# Designing a minibinder against Sigma-70 region 2

A tryptophan, set beside a tyrosine on one of the target's helices, is the landmark of this site on Sigma-70 region 2 from Eubacteriales. In bacteria, this region helps RNA polymerase recognize promoters.

The target sequence, which may be one domain of a larger protein: MEDILSVPQTYTEYELEEITPIINKWLLTLSKKEQALFILRYWQGESVKSIAKQWNTSSNKLSGKLFRLRNNLKQALEKEGIFL

The starting design, a minibinder of 93 residues: SAEERIERVGERNPVLRRLFRNVRRIIERSGKSEEALDEIFEEALKFAGKLSKKSRQELVNALILYSIAADEPGEDPESPLEAFVATAARAAA

Predicted structure:
Amino acid sequence: MEDILSVPQTYTEYELEEITPIINKWLLTLSKKEQALFILRYWQGESVKSIAKQWNTSSNKLSGKLFRLRNNLKQALEKEGIFL
Amino acid sequence: SAEERIERVGERNPVLRRLFRNVRRIIERSGKSEEALDEIFEEALKFAGKLSKKSRQELVNALILYSIAADEPGEDPESPLEAFVATAARAAA
Repeated sequence: MEDILSVPQTYTEYELEEITPIINKWLLTLSKKEQALFILRYWQGESVKSIAKQWNTSSNKLSGKLFRLRNNLKQALEKEGIFL
Repeated sequence: SAEERIERVGERNPVLRRLFRNVRRIIERSGKSEEALDEIFEEALKFAGKLSKKSRQELVNALILYSIAADEPGEDPESPLEAFVATAARAAA
């Protein structure tokens, strides 16, 4: 049993640096609209409500899409050996 | 605990203490709802605007990882918050 009590110690800076290219590669697999949604949310800090208003759609639909994108990214990270 | 880590970080960086205290308050009020995540992202990205471009990218990565961890069903938000605090403190150094 390899239960590590010091979670911040196992989540190190070198793993964080490895994540940027994985995220960028993963972003390129998305449609342009999905890319825009993810970038607006995480790099530009727009709320889901703001994006929904801008795109004339519902916040619930965008939240569901973001949840699915995050799960998809989690799977991409796991294929690269990064488990969260 | 996340509270203990927030206090330790805040002794040397009051801006980080403010950020983490605000994030904890959001979680206490709204849990892991999508609305809570929106508020957490807004708070974190306001802080990110005070960092270098390189440190901002690292913080964005930490926020993405936090949100993935927080999505896990049944997971107590304490663990993802603790990891986020550690990552954000490193990015600000």

The structures and binding effects described here may be plausible, but all are predicted and none is measured.

At the start, binder helix 4 lies across the site. Its Ile64 rests against target Ile23, Phe38, Tyr42 and Trp43, while binder helix 3 offers acidic side chains to target Arg41 and Arg70. Every change below is made in the binder, and each variant is compared with the current lead, the best design up to that point.

## Helix 4 and the outlying helix 1

The first variant combines Arg5Gln with Glu58Lys and ranks about the same as the starting design. Binder position 5, on helix 1, has no lasting contact with the target in either form. On helix 4, Glu58 lies against target Leu16 and close to the like charge of target Glu17, whereas lysine forms a salt bridge with that glutamate. Binder Asn61 gains a hydrogen bond to the backbone of target Leu16, but binder Ile64 loses touch with target Ile23. Despite the better charge match, neither change is kept.

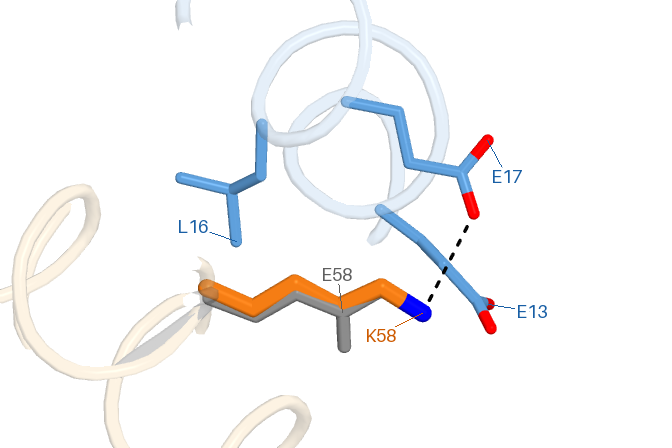
Glu58Lys beside target Glu13, Leu16 and Glu17, with the old side chain in gray, the new one in orange and target residues in blue. Only one of the repeated predictions is pictured each time, with dashes for its possible hydrogen bonds; a bond that most other predictions lack is treated as absent in the text.

Arg5Leu makes no appreciable difference in silico. Neither the charged nor the hydrophobic side chain engages the target from this part of helix 1, which probably explains the indifference.

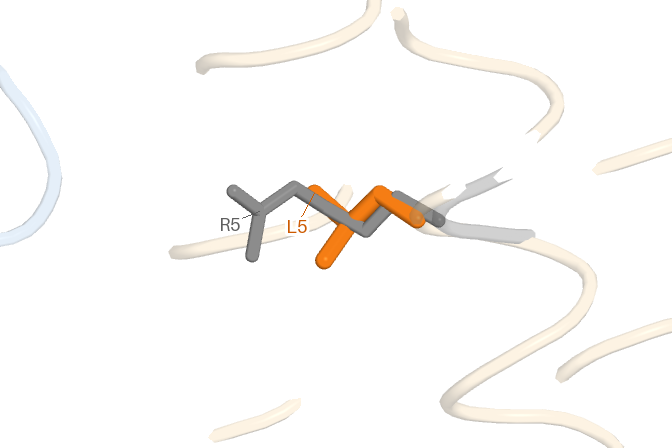
Arg5Leu, with the old binder laid onto the new pose and no target residue near enough to draw.

Val60Glu, on helix 4, ranks level with the current lead. The valine touches target Tyr42 and Trp43, while glutamate keeps only the tryptophan. Binder Gln57 also lets go of Trp43, and binder Ile64 of target Ile23, although binder Ala83 now meets target Tyr11. The contacts do not explain why these losses cost so little. Valine stays.

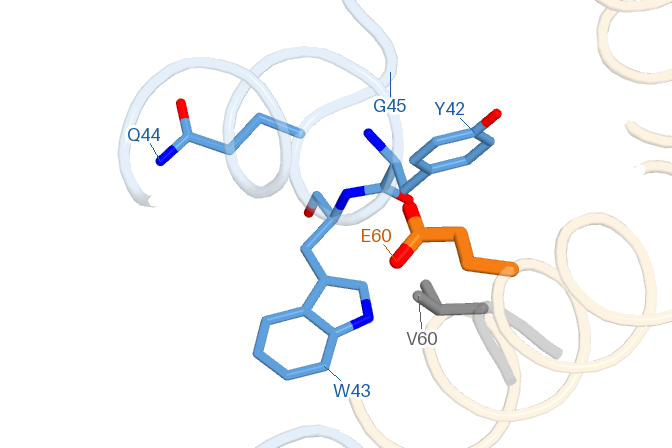
Val60Glu with target Tyr42, Trp43, Gln44 and Gly45.

With Asp71Gln, the design is about as likely to bind as before, by the model. At the end of helix 4, both side chains lean on target Phe67 and Arg70. Glutamine trades the salt bridge to Arg70 for hydrogen bonds to target Arg70, Asn71 and the Phe67 backbone. Elsewhere, binder Arg90 pairs with target Glu17. Neutral hydrogen bonds may be a fair substitute for the charge pair, but the change is not adopted.

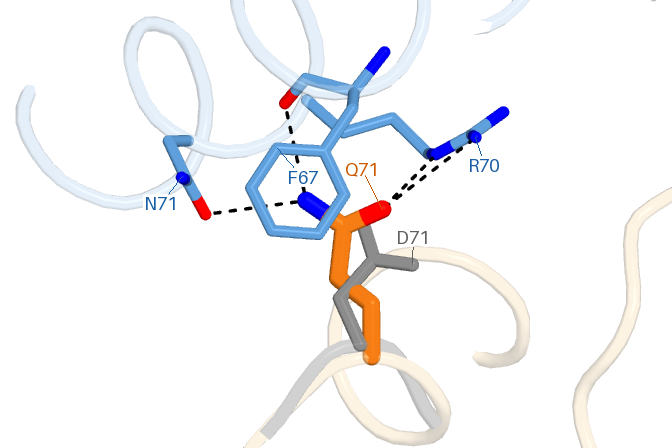
Asp71Gln with target Phe67, Arg70 and Asn71.

Leu65Met is computed to be neutral. Leucine on helix 4 sits against target Ile19 and Leu84, and the longer, more flexible methionine keeps Leu84 while exchanging Ile19 for target Tyr14. One set of hydrophobic contacts seems to be worth about as much as the other, and the starting design remains the current lead.

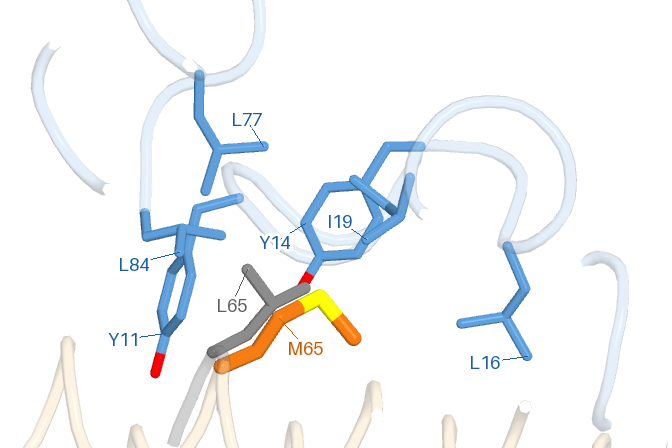
Leu65Met among target Tyr11, Tyr14, Leu16, Ile19, Leu77 and Leu84.

## The hydrophobic faces of helices 3, 4 and 5

Phe41Ile ranks far better and becomes the current lead. From helix 3, isoleucine touches the same target residues as phenylalanine, Arg41 and Tyr42. The new contacts appear on binder helix 5, where Thr87 settles against target Thr12 and Arg90 hydrogen bonds to that threonine's backbone. One reading is that the smaller, branched side chain lets the whole binder seat more closely, since the local partners alone do not account for so large a gain.

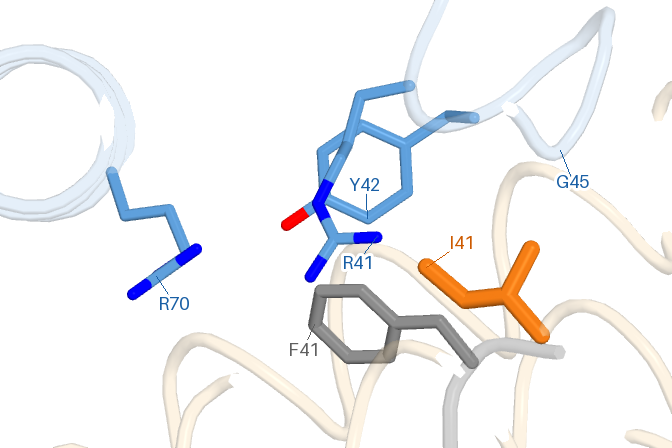
Phe41Ile with target Arg41, Tyr42, Gly45 and Arg70.

Phe84Tyr underperforms in silico and is dropped. The phenylalanine on helix 5 only grazes target Tyr11. Tyrosine holds no stable contact, and binder Thr87 comes away from target Thr12. The added hydroxyl may be hard to accommodate where a nonpolar ring helps to position the helix.

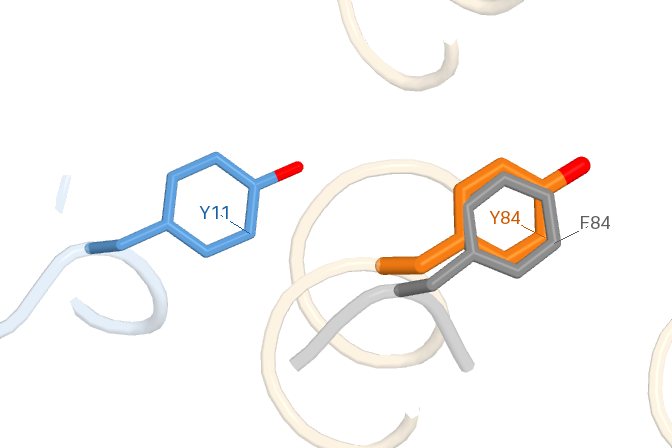
Phe84Tyr near target Tyr11.

Together, Asn61Val and Glu75Val make the design more likely to bind, by the model. On helix 4, Asn61 hydrogen bonds to target Thr20 and the backbone of target Leu16. Valine gives up those bonds and nestles among target Leu16, Ile19 and Ile23, an aliphatic patch that suits a nonpolar side chain. Binder position 75, in a loop, has no persistent target partner before or after. The contacts make position 61 the likelier source of the gain, but neither change is tested alone. Both join Phe41Ile in the current lead.

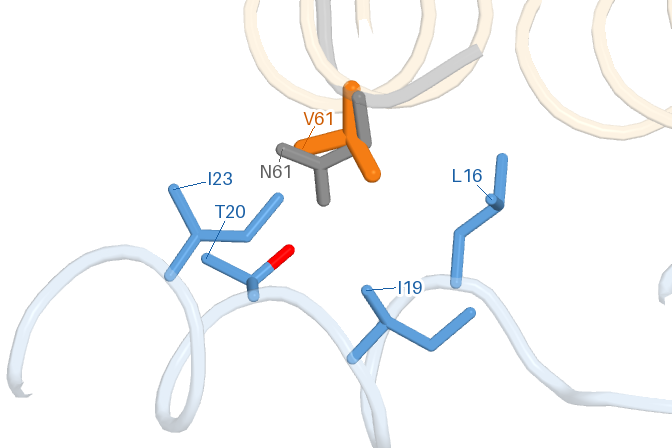
Asn61Val with target Leu16, Ile19, Thr20 and Ile23.

## The start of helix 1 and the length of helix 4

Ala2Arg is computed to be strongly unfavorable and is discarded. Neither residue has a steady hold on the target from the start of helix 1, yet helix 3 loosens: binder Glu34 stops resting against target Arg41, and binder Asp38 loses its hydrogen bond to the backbone of target Val48. The effect is presumably indirect. A positive charge is generally poorly suited to a helix's amino end, though the contacts do not establish a cause.

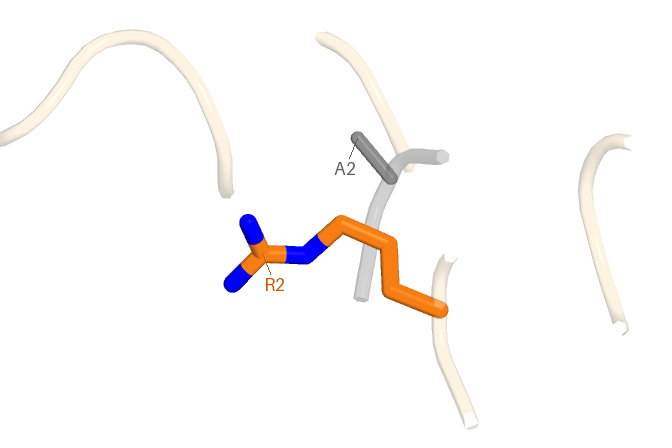
Ala2Arg, with the old binder superimposed on the new pose and no target residue within drawing range.

Lys54Arg leaves the ranking essentially unchanged. Either side chain reaches from helix 4 to form a salt bridge with target Glu17, so the two positive groups appear interchangeable here. Binder Val61 slips off target Leu16 at no evident cost, and the current lead keeps its lysine.

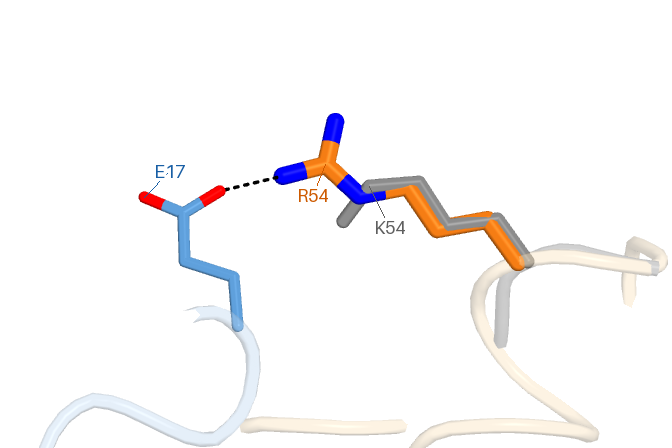
Lys54Arg with target Glu17.

Val60Ile performs on a par with the current lead in silico. Isoleucine lies against target Tyr42 and Trp43 just as valine does. There seems to be room for the extra carbon, but it finds no new partner and is not carried forward.

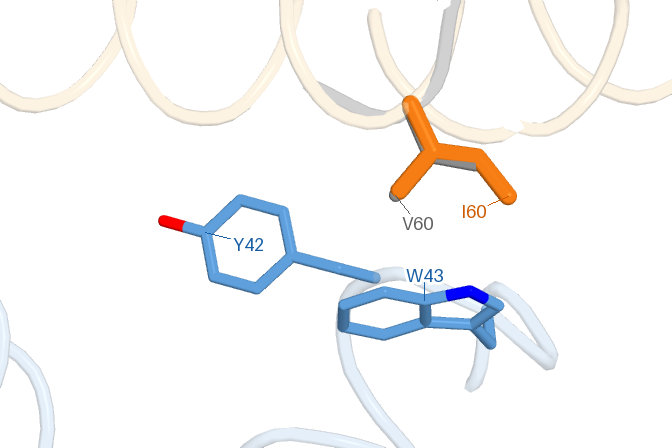
Val60Ile with target Tyr42 and Trp43.

Pairing Ala2Arg with Lys54Arg gives a variant that ranks far worse. Binder Arg54 preserves the salt bridge to target Glu17, and binder Arg2 still has no regular partner on the target. Binder Glu34 again loses its packing against target Arg41. The single changes point to Ala2Arg as the cause.

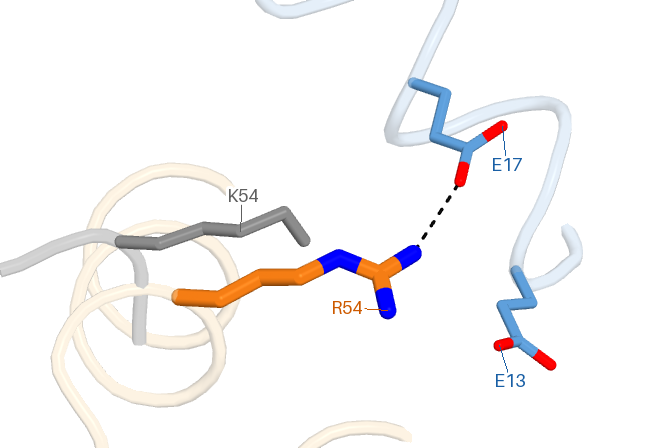
Lys54Arg, in the variant that also carries Ala2Arg, with target Glu13 and Glu17.

Ala2Arg with Val60Ile is less likely to bind, by the model. Binder Ile60 holds on to target Tyr42 and Trp43, binder Leu63 gains contact with that tyrosine, and binder Val61 leaves target Leu16. Ala2Arg is again the probable liability. The penalty is milder than for that change alone, perhaps because of the added packing around Tyr42, but the pair is not kept.

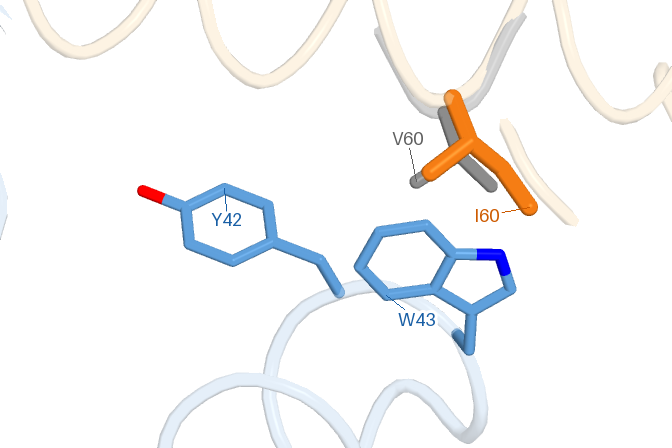
Val60Ile, in the variant that also carries Ala2Arg, with target Tyr42 and Trp43.

The combination of Lys54Arg and Ala69Lys is computed to be unfavorable. Late in helix 4, Ala69 just brushes target Tyr11, whereas lysine reaches target Leu84 and brings a charge toward a hydrophobic surface. Binder Arg54 no longer pairs with target Glu17, and binder Glu34 stops packing against target Arg41. Since Lys54Arg alone is neutral, the bulk or charge of Lys69 is the likelier problem. The current lead stands.

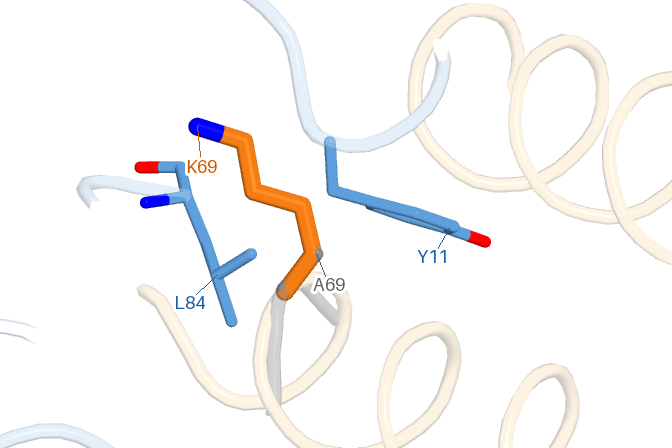
Ala69Lys with target Tyr11 and Leu84.

## The flanks formed by helices 3 and 5

Gln57Leu with Ala83Glu ranks worse. On helix 4, Gln57 touches target Thr20 and Trp43 and hydrogen bonds to the tryptophan, while leucine retains only the packing against Trp43. On helix 5, Glu83 keeps alanine's contact with target Tyr11 and adds hydrogen bonds to the side chain and backbone of target Thr12. Binder Glu34 also loses its packing against target Arg41. The cost could come from removing glutamine's polar contact or from partly burying a carboxylate, and this variant cannot separate the two. Neither change is retained.

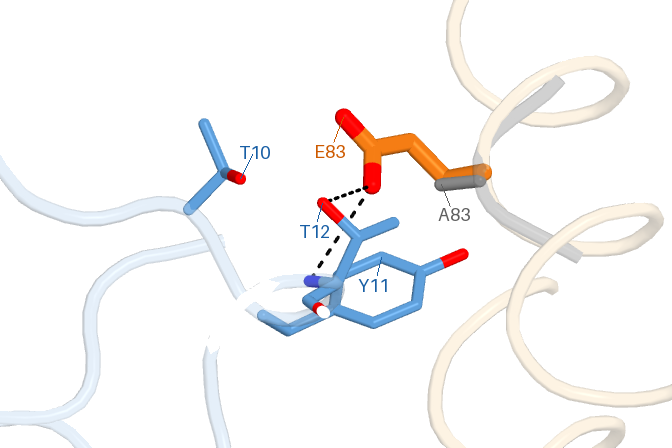
Ala83Glu with target Thr10, Tyr11 and Thr12.

A variant carrying Leu37Lys and Ala83Leu is far less likely to bind, by the model, and is set aside. In the current lead, Leu37 on helix 3 rests on target Arg41, and Ala83 on helix 5 meets target Tyr11. The variant cannot be placed reliably on the target, so its contacts are unknown. Lysine might repel the arginine, or leucine might crowd the tyrosine, but both ideas are conjecture.

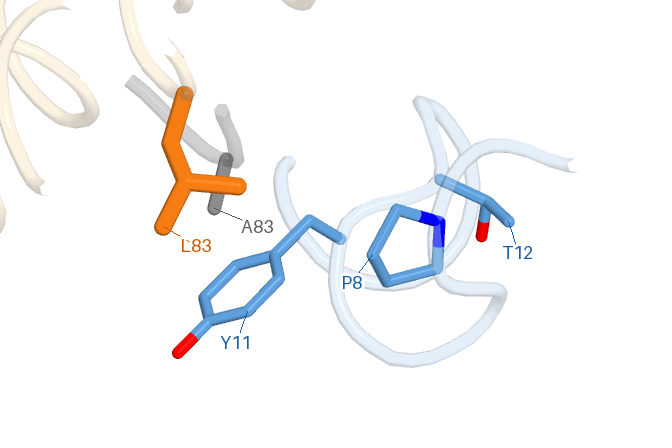
Ala83Leu with target Pro8, Tyr11 and Thr12.

Leu37Lys plus Leu45Met underperforms by a wide margin in silico. These helix 3 leucines lie against target Arg41 and Gln44, respectively. Neither replacement keeps a stable contact, and the binder adopts a different pose. Leu37Lys is common to this variant and the previous one, which suggests that a positive charge beside target Arg41 is disruptive, although it is never tested alone. Both leucines stay.

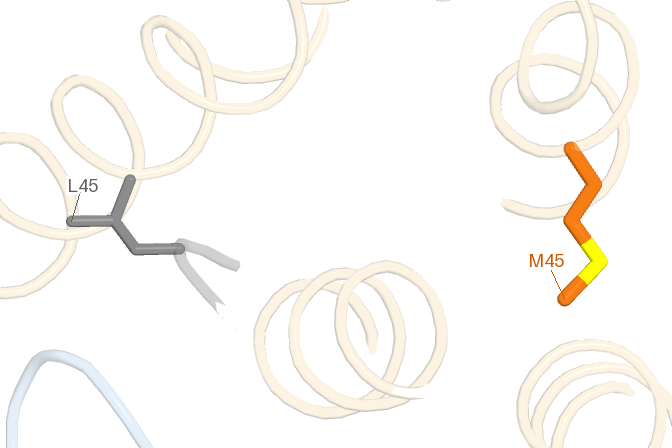
Leu45Met, with the old binder overlaid on the new pose and no target residue close enough to show.

Pro80Asn with Phe84Gln ranks far worse than the current lead. Both original residues on helix 5 make only glancing contact with target Tyr11, and their polar replacements lose even that. The pose shifts, separating binder Ala83 from target Tyr11, moving binder Glu34 from target Arg41 to Ser63, and bringing binder Ile41 against target Gly45. As with Phe84Tyr, added polarity may unsettle helix 5, though the loss of the rigid proline could also matter.

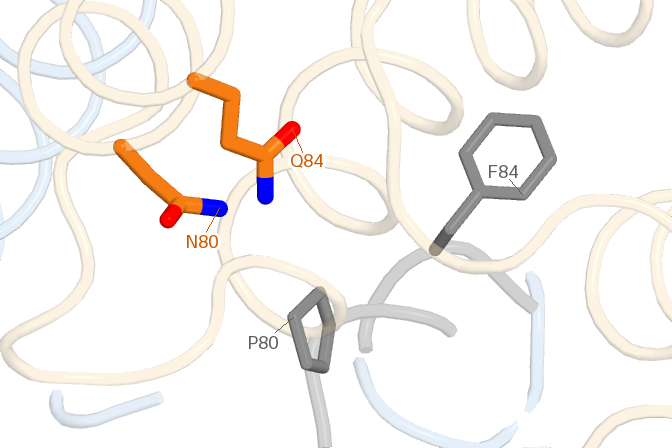
Phe84Gln and Pro80Asn, with the old binder laid onto the new pose and no target residue near enough to draw.

## The interface as a whole

The best design overall carries Phe41Ile, Asn61Val and Glu75Val. It ranks far better than the start, and its interface is predicted with confidence.

Its sequence: SAEERIERVGERNPVLRRLFRNVRRIIERSGKSEEALDEIIEEALKFAGKLSKKSRQELVVALILYSIAADEPGVDPESPLEAFVATAARAAA

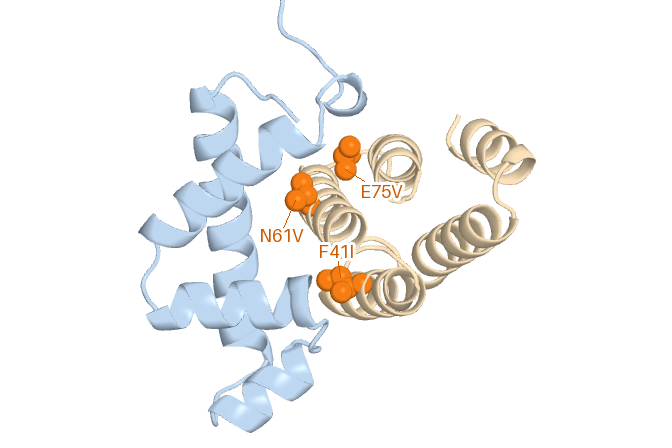
The whole final complex, with the target in pale blue, the binder in pale orange and the side chains that differ from the start as orange spheres.

The predictions favor a hydrophobic stripe along binder helix 4. Val61 covers target Leu16, Ile19 and Ile23, Val60 and Ile64 meet target Tyr42 and Trp43, and Leu65 and Ile68 extend the stripe to target Leu84. The evidence for valine at position 61 is shared with Glu75Val, and positions 60 and 65 tolerate the alternatives tried. On helix 3, the clearest preference is for compact isoleucine over phenylalanine at position 41, with leucines best left at 37 and 45.

Polar side chains border this core in the model. Binder Glu34, Asp38 and Asp71 face the target's Arg41 and Arg70, binder Glu72 pairs with target Lys74, and binder Gln57 hydrogen bonds to target Trp43. Either lysine or arginine serves at binder position 54 opposite target Glu17, and glutamine can stand in at position 71. On helix 5, the favored design keeps a small Ala83 against target Tyr11, with Pro80 and Phe84 nearby.

The predictions argue against arginine at binder position 2 and tyrosine at 84, even though these positions have little or no direct contact with the target. With less certainty, because the changes come in pairs, they also disfavor lysine at 37 or 69 and larger residues at 83. Overall, they favor well-fitted nonpolar side chains over additional salt bridges or hydrogen bonds at the rim.